The target was a bacterial Trm112 family protein.

Target sequence: MVDAELLEILVCPEDKTPVTLASAETLAALNARIAAGDVKTRGGAAVAEPVTEGLVRADGKYLYPVREDIPVMLIDEAIPVG

Starting antibody Fv, with VH and VL each numbered sequentially: VH: QVQLQESGPGLVKPSETLSLTCTVSGFLSDLNFEHWVRQAPGKGLEWLGVIDVIGYARYNTPFTSRLTISVDTSKNQFSLKLSSVTAADTAVYYCARDHSTLLAHWGQGTLVTVSS VL: EIVLTQSPDFQSVTPKEKVTITCRASQSVGKFVHWYQQKPDQSPKLLIKHISTLLSGIPSRFSGSGSGTDFTLTINSLEAEDAATYYCQQGYDSLWTFGQGTKLEIK

Predicted structure:
Amino acid sequence: MVDAELLEILVCPEDKTPVTLASAETLAALNARIAAGDVKTRGGAAVAEPVTEGLVRADGKYLYPVREDIPVMLIDEAIPVG
Amino acid sequence: QVQLQESGPGLVKPSETLSLTCTVSGFLSDLNFEHWVRQAPGKGLEWLGVIDVIGYARYNTPFTSRLTISVDTSKNQFSLKLSSVTAADTAVYYCARDHSTLLAHWGQGTLVTVSS
Amino acid sequence: EIVLTQSPDFQSVTPKEKVTITCRASQSVGKFVHWYQQKPDQSPKLLIKHISTLLSGIPSRFSGSGSGTDFTLTINSLEAEDAATYYCQQGYDSLWTFGQGTKLEIK
Repeated sequence: MVDAELLEILVCPEDKTPVTLASAETLAALNARIAAGDVKTRGGAAVAEPVTEGLVRADGKYLYPVREDIPVMLIDEAIPVG
Repeated sequence: QVQLQESGPGLVKPSETLSLTCTVSGFLSDLNFEHWVRQAPGKGLEWLGVIDVIGYARYNTPFTSRLTISVDTSKNQFSLKLSSVTAADTAVYYCARDHSTLLAHWGQGTLVTVSS
Repeated sequence: EIVLTQSPDFQSVTPKEKVTITCRASQSVGKFVHWYQQKPDQSPKLLIKHISTLLSGIPSRFSGSGSGTDFTLTINSLEAEDAATYYCQQGYDSLWTFGQGTKLEIK
């Protein structure tokens, strides 16, 4: 789980707006699309595995996955969600 | 229903730039990507590259120095420019819309011949 | 680069026979393998997505199977209209590739 103090200072690497933890609802909707094979990252790679934790950009458009408690703050790894 | 239509000159001289436009009808979203694929006469399909609606493009490795793909969302158009062409670039060029990891919608293709 | 190798390159077949086309990937591509049919002077048409899911309107004589690196397109009881070139495609990584194609002709 991402540390609360780190979360307060993390920003989207593209537009520098804040990120917040993805809700359970957001993750459930994303994971249904992943199971259907219908998700790729902005960099074009298919998303094959469920996302259990993510950080959503302030405008709700992109999710940055958290893997092994480490936020993946890379534009190419962002997942369109909104 | 999504429809795609390629347009541009059918004849290009060697060393010049091949320039094509794809006009897309139907809905565009941040989840859609637009691709270019070509097919030399009698040969297989060759993926050239892809662009999203905000302008992020990726190119197949052999084309990274010569290929530019761009988008004009106000016109629902994306374009391809391939510089320094040779006879090896003679092909039918397709634009296509993805559905995540596959190409669900294809244009009819346009033949471009590179000849002096 | 993920290379997709199809077999055979070409096959001449009799109507009503079973046809099998294989696609081998140079590395695992999960379920992100898709099959296209291209008839002469036409654009490719998606037949099968995600290894085995037929698109709407595709005849049930077409089927797909496989996993990991080895994938198969099968046509049970070939029809004359199935004469075409067939391509597999992977969408697993950011640089997509097609197999070299398999041309089917009717005897």

All structures and binding effects described here came from computation rather than measurement.

## Candidate 1: VH R58K

The predicted result of VH R58K, in CDR-H2, was an improvement. The arginine had formed a salt bridge with Asp76, in a target helix, and had both touched target Gly43 and hydrogen-bonded to its backbone. Lysine gave up only the hydrogen bond, while nearby VH Tyr56 gained contact with target Asp76. The slimmer cation may have let its neighbor settle without sacrificing the charge pair. This candidate became the current lead.

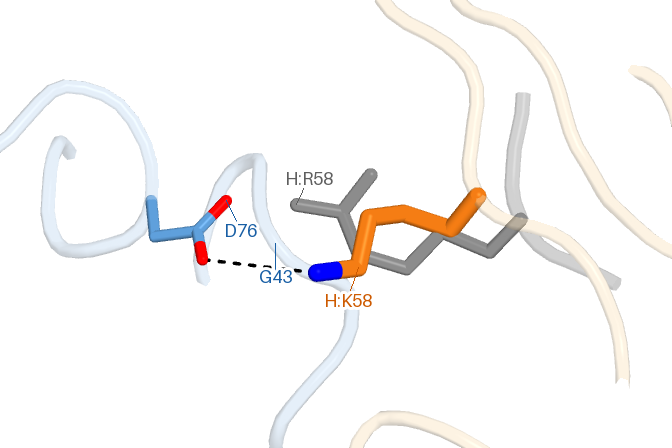
VH R58K beside target Gly43 and Asp76, with the old side chain gray, the new one orange and target residues blue. In every panel, a dashed line is a polar contact in that particular model; some don't hold up in repeat predictions, and the text doesn't count them.

## Candidate 2: VL W96V

Against the current lead, VL W96V in CDR-L3 was computed to be far worse. The tryptophan had only grazed target Lys40 and Gly44, and the valine variant could not be placed reliably on the target. Such light contacts did not explain the loss, though the large ring may have supported the surrounding binder loops. Tryptophan stayed.

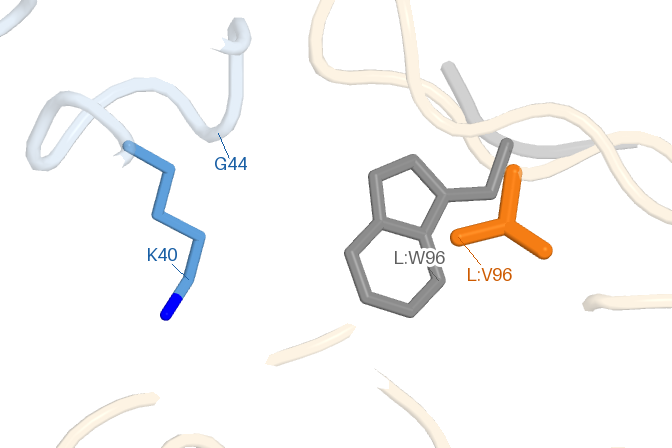
VL W96V, overlaid on the earlier design's pose, near target Lys40 and Gly44.

## Candidate 3: VH S100F

VH S100F, in CDR-H3, probably made little difference to predicted binding. Serine had hydrogen-bonded to the backbone of target Asp38 and Val39. Phenylalanine lost those bonds but still rested against target Asp38 and kept a main-chain hydrogen bond to target Lys40. Packing also lapsed between VH Asp30 and target Lys61, and between VH Phe33 and target Arg42 and Pro80. The contacts did not reveal why these losses were tolerated. The swap was not kept.

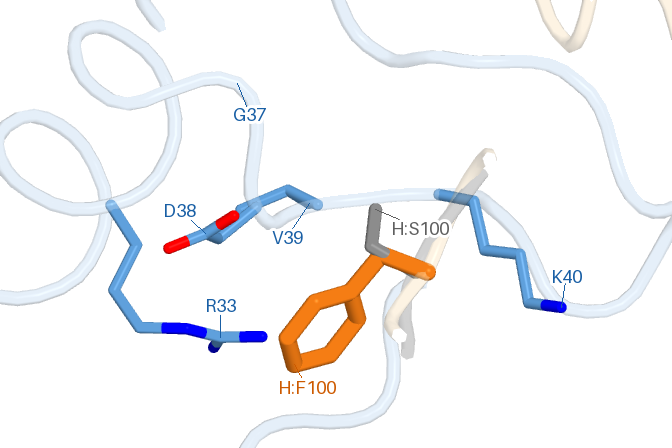
VH S100F with target Arg33, Gly37, Asp38, Val39 and Lys40.

## Candidate 4: VH D30S

The binder bearing VH D30S, in CDR-H1, was predicted to engage the target more tightly than the current lead. Aspartate had lain against target Lys61 and formed a salt bridge with it. Serine touched both Lys61 and Tyr62 of that target loop and hydrogen-bonded to the backbone of target Gly82.

Elsewhere, VH Leu31 reached target Val81, VH His99 met target Asp38, and VH His35 gained a hydrogen bond to target Lys40. A small, neutral side chain apparently allowed a closer fit that outweighed the salt bridge. The swap joined VH R58K in the current lead.

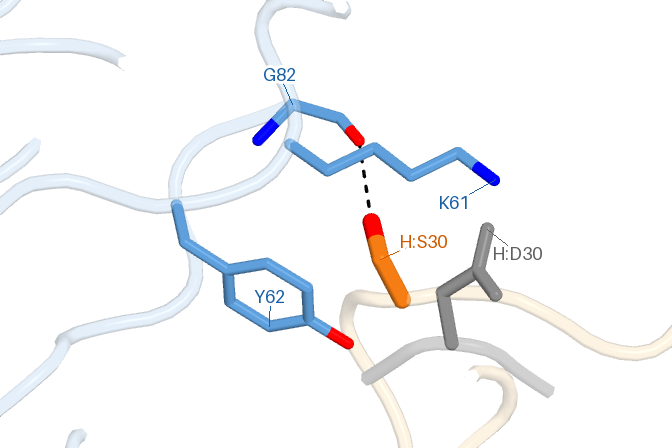
VH D30S with target Lys61, Tyr62 and Gly82.

## Candidate 5: VL S94D

Per the model, VL S94D in CDR-L3 probably lowered affinity. Both side chains sat against target Gly44, so the contacts offered no explanation. One possibility was the cost of partly stripping water from a carboxylate that had no positive partner. Serine was retained.

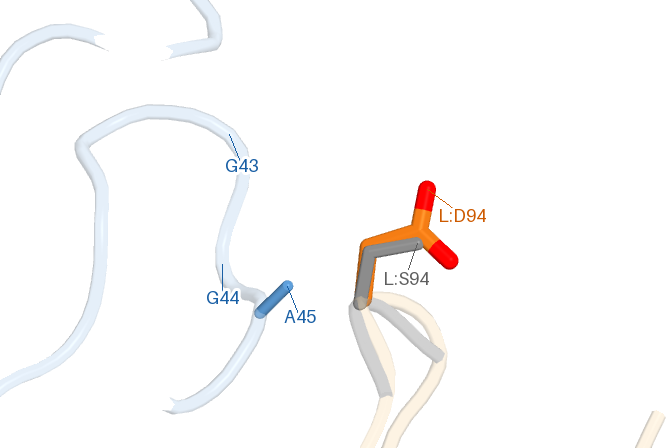
VL S94D with target Gly43, Gly44 and Ala45.

## Candidate 6: VH Y56F

VH Y56F, in CDR-H2, amounted to a predicted setback. Both rings lay against target Arg42, Ile75 and Asp76, but phenylalanine lacked the hydroxyl that had hydrogen-bonded to that aspartate. VL Trp96 also lost contact with target Lys40. Since the swap removed only the hydroxyl, that group likely helped secure this patch. Tyrosine stayed.

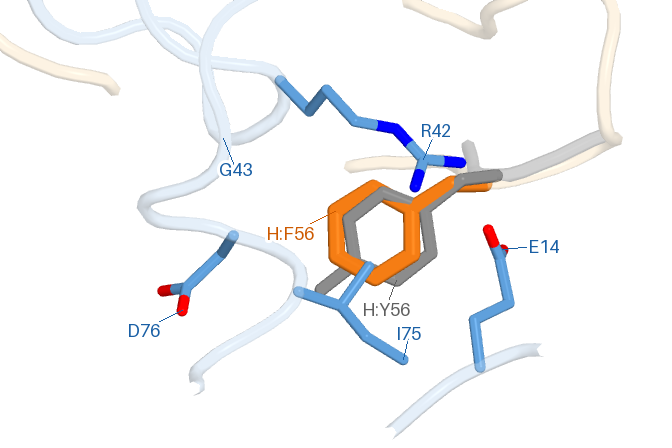
VH Y56F with target Arg42, Ile75, Asp76 and nearby residues.

## Candidate 7: VH F33Y

Compared with the current lead, VH F33Y in CDR-H1 came out far worse in the prediction. Phenylalanine had nestled against target Lys40, Arg42 and Pro80, whereas tyrosine no longer touched the arginine. VH Leu31 also parted from target Val81, and VH His35 lost its hydrogen bond to target Lys40. The site may have had no room for an added polar group, forcing the surrounding interface to shift. The swap was dropped.

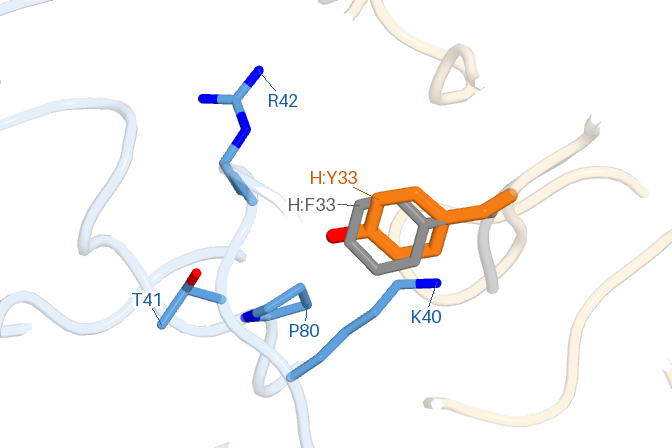
VH F33Y with target Lys40, Thr41, Arg42 and Pro80.

## Candidate 8: VH S100H

VH S100H was expected to impair binding severely. In the current lead, this CDR-H3 serine hydrogen-bonded along the backbone of target Asp38, Val39 and Lys40. Histidine kept the contacts with target Asp38 and its own main-chain bond to target Lys40, but lost the rest. VH His99 also let go of target Asp38, and VL Trp96 of target Lys40.

Bulk alone was an unlikely cause, since phenylalanine had been tolerated in an earlier lead. This polar ring may instead have unsettled its neighbors. The current lead stood.

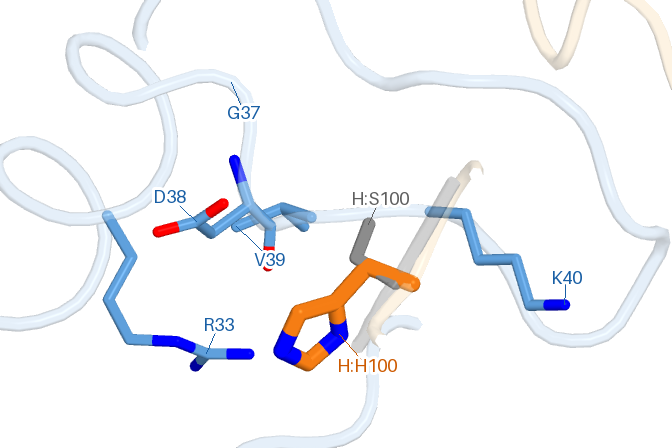
VH S100H with target Arg33, Gly37, Asp38, Val39 and Lys40.

## Candidate 9: VH D98Q

With VH D98Q in CDR-H3, the binder was modelled as holding the target much less tightly than the current lead. Aspartate had formed a salt bridge with target Lys40, which neutral glutamine merely touched. VH His35 lost its bond to the same lysine, and VH His99 lost its contacts with target Asp38. New hydrogen bonds from VH Ser100 to target Gly37 and Asp38 did not compensate, suggesting that the lysine needed a countercharge. Aspartate was retained.

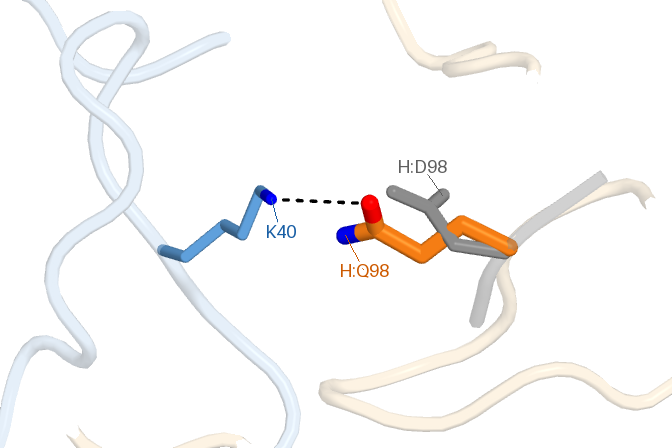
VH D98Q with target Lys40.

## Candidate 10: VH K58R

According to the model, VH K58R, which restored the starting CDR-H2 residue, probably lowered affinity sharply. Arginine regained its packing and backbone hydrogen bond at target Gly43, but this time lacked the salt bridge that lysine made with target Asp76. The bond from VH His35 to target Lys40 also disappeared. The missing charge pair might explain why this reversal cost more than the original swap had gained. Lysine stayed.

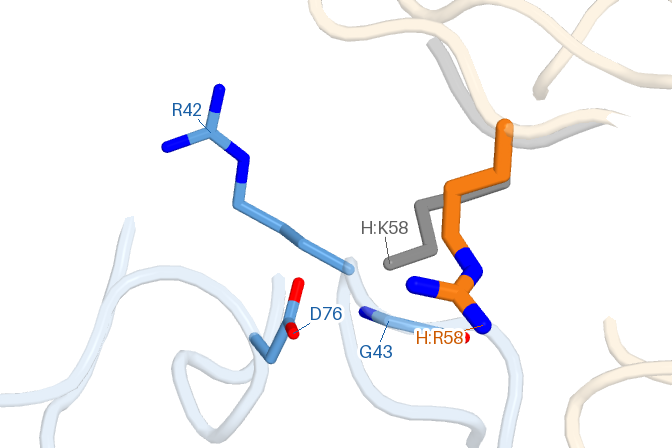
VH K58R with target Arg42, Gly43 and Asp76.

## Candidate 11: VH S100G

For VH S100G, the computed verdict was an improvement. Glycine gave up serine's hydrogen bonds to target Asp38, Val39 and Lys40 and only brushed those residues, while VH His35 lost its bond to the lysine. The contacts therefore did not explain the gain. Glycine can adopt backbone angles unfavorable for serine, phenylalanine and histidine, so it may have relieved strain in CDR-H3. The swap was carried forward with VH R58K and VH D30S.

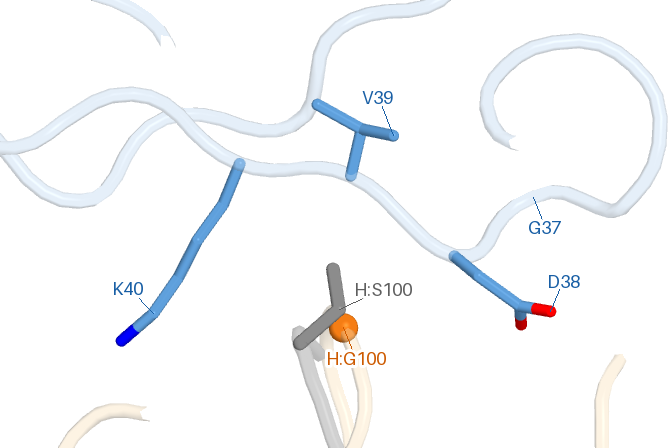
VH S100G with target Gly37, Asp38, Val39 and Lys40.

## Candidate 12: VL K31L

Set beside the current lead, VL K31L in CDR-L1 was predicted to be roughly equivalent. Lysine had hydrogen-bonded to the backbone of Ala35, near the end of a target helix, whereas leucine just skimmed target Gly37. That bond was perhaps worth little because water could replace it. The swap was not adopted.

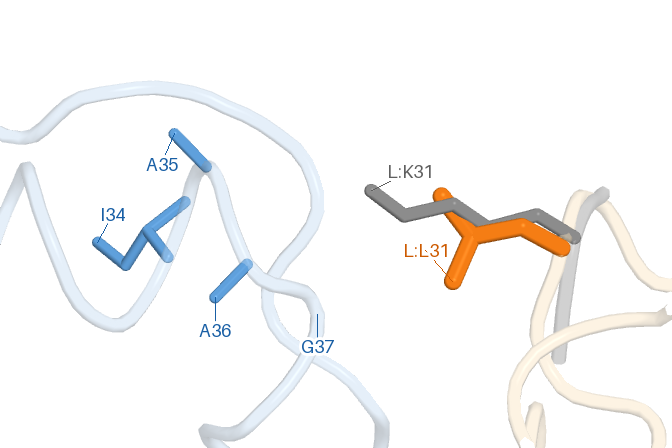
VL K31L with target Ile34, Ala35, Ala36 and Gly37.

## Candidate 13: VL K31M

VL K31M probably left modelled binding about the same. Methionine traded lysine's hydrogen bond to target Ala35 for packing against target Gly37. Together with the leucine result, this suggested that the position did not depend on a positive charge. The current lead was unchanged.

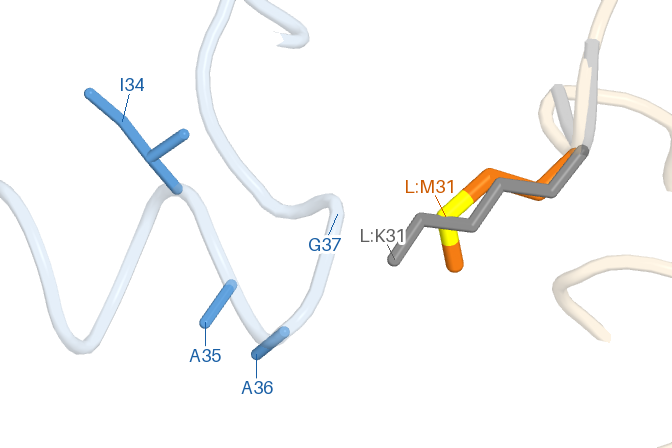
VL K31M with target Ile34, Ala35, Ala36 and Gly37.

## Candidate 14: VL Y92W

The binder carrying VL Y92W, in CDR-L3, was expected to engage the target about as tightly as the current lead. Both residues made a backbone-to-backbone hydrogen bond with target Ala46, and tryptophan added some packing there. The useful interaction seemed to belong to the main chain, which either ring preserved. Tyrosine stayed.

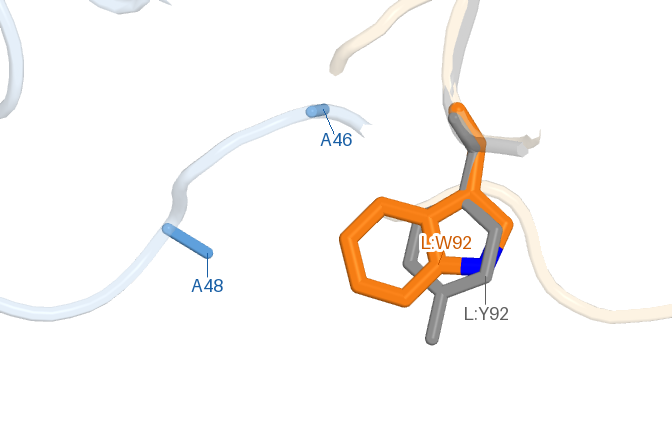
VL Y92W with target Ala46 and Ala48.

## Candidate 15: VL H50V

The model indicated that VL H50V, in CDR-L2, probably reduced affinity. Histidine had pressed against target Gly37 and hydrogen-bonded to its backbone, while valine scarcely reached target Ala36 and Gly37. The shorter, nonpolar side chain was presumably a poor partner for exposed backbone, and the swap was discarded.

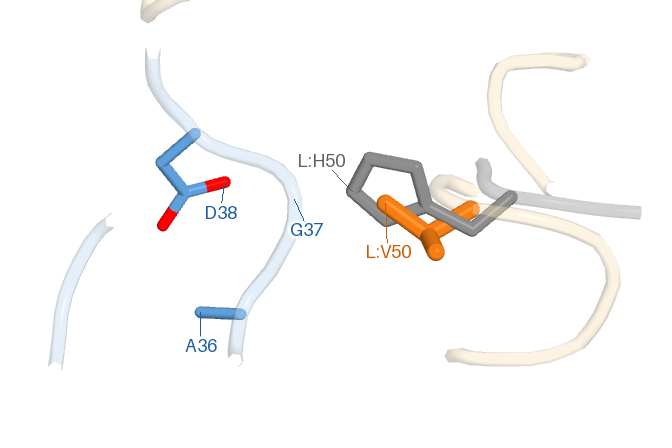
VL H50V with target Ala36, Gly37 and Asp38.

## The resulting design

The best design overall was candidate 11, combining VH D30S, R58K and S100G. It was predicted to bind far better than the start, with a confidently modelled interface.

Final sequence: VH: QVQLQESGPGLVKPSETLSLTCTVSGFLSSLNFEHWVRQAPGKGLEWLGVIDVIGYAKYNTPFTSRLTISVDTSKNQFSLKLSSVTAADTAVYYCARDHGTLLAHWGQGTLVTVSS VL: EIVLTQSPDFQSVTPKEKVTITCRASQSVGKFVHWYQQKPDQSPKLLIKHISTLLSGIPSRFSGSGSGTDFTLTINSLEAEDAATYYCQQGYDSLWTFGQGTKLEIK

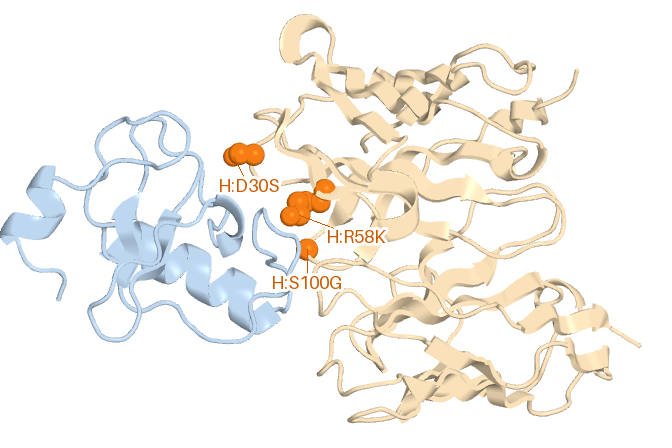
The whole final complex, with the target pale blue, the binder pale orange and side chains that differ from the start as orange spheres.

## What the predictions favored

The predictions favored a binder built around target Lys40 and Arg42. Acidic VH Asp98 paired with the lysine, with aromatic VH Phe33 and VL Trp96 alongside, while VH Asp52, which was never varied, paired with the arginine. Target Asp76 was best served by a hydroxyl-bearing ring at VH Tyr56 and a slim cation at VH Lys58.

Around these anchors, the preferred residues were small, neutral serines at VH 30 and VL 94, glycine at VH 100, and a hydrogen-bonding histidine at VL 50. VL 31 accepted leucine or methionine and VL 92 accepted tryptophan, without predicted benefit.

The changes to avoid were neutralizing VH Asp98, shrinking VL Trp96 or VL His50 to valine, adding a hydroxyl to VH Phe33 and removing one from VH Tyr56. The predictions also disfavored arginine at VH 58, histidine at VH 100 and aspartate at VL 94.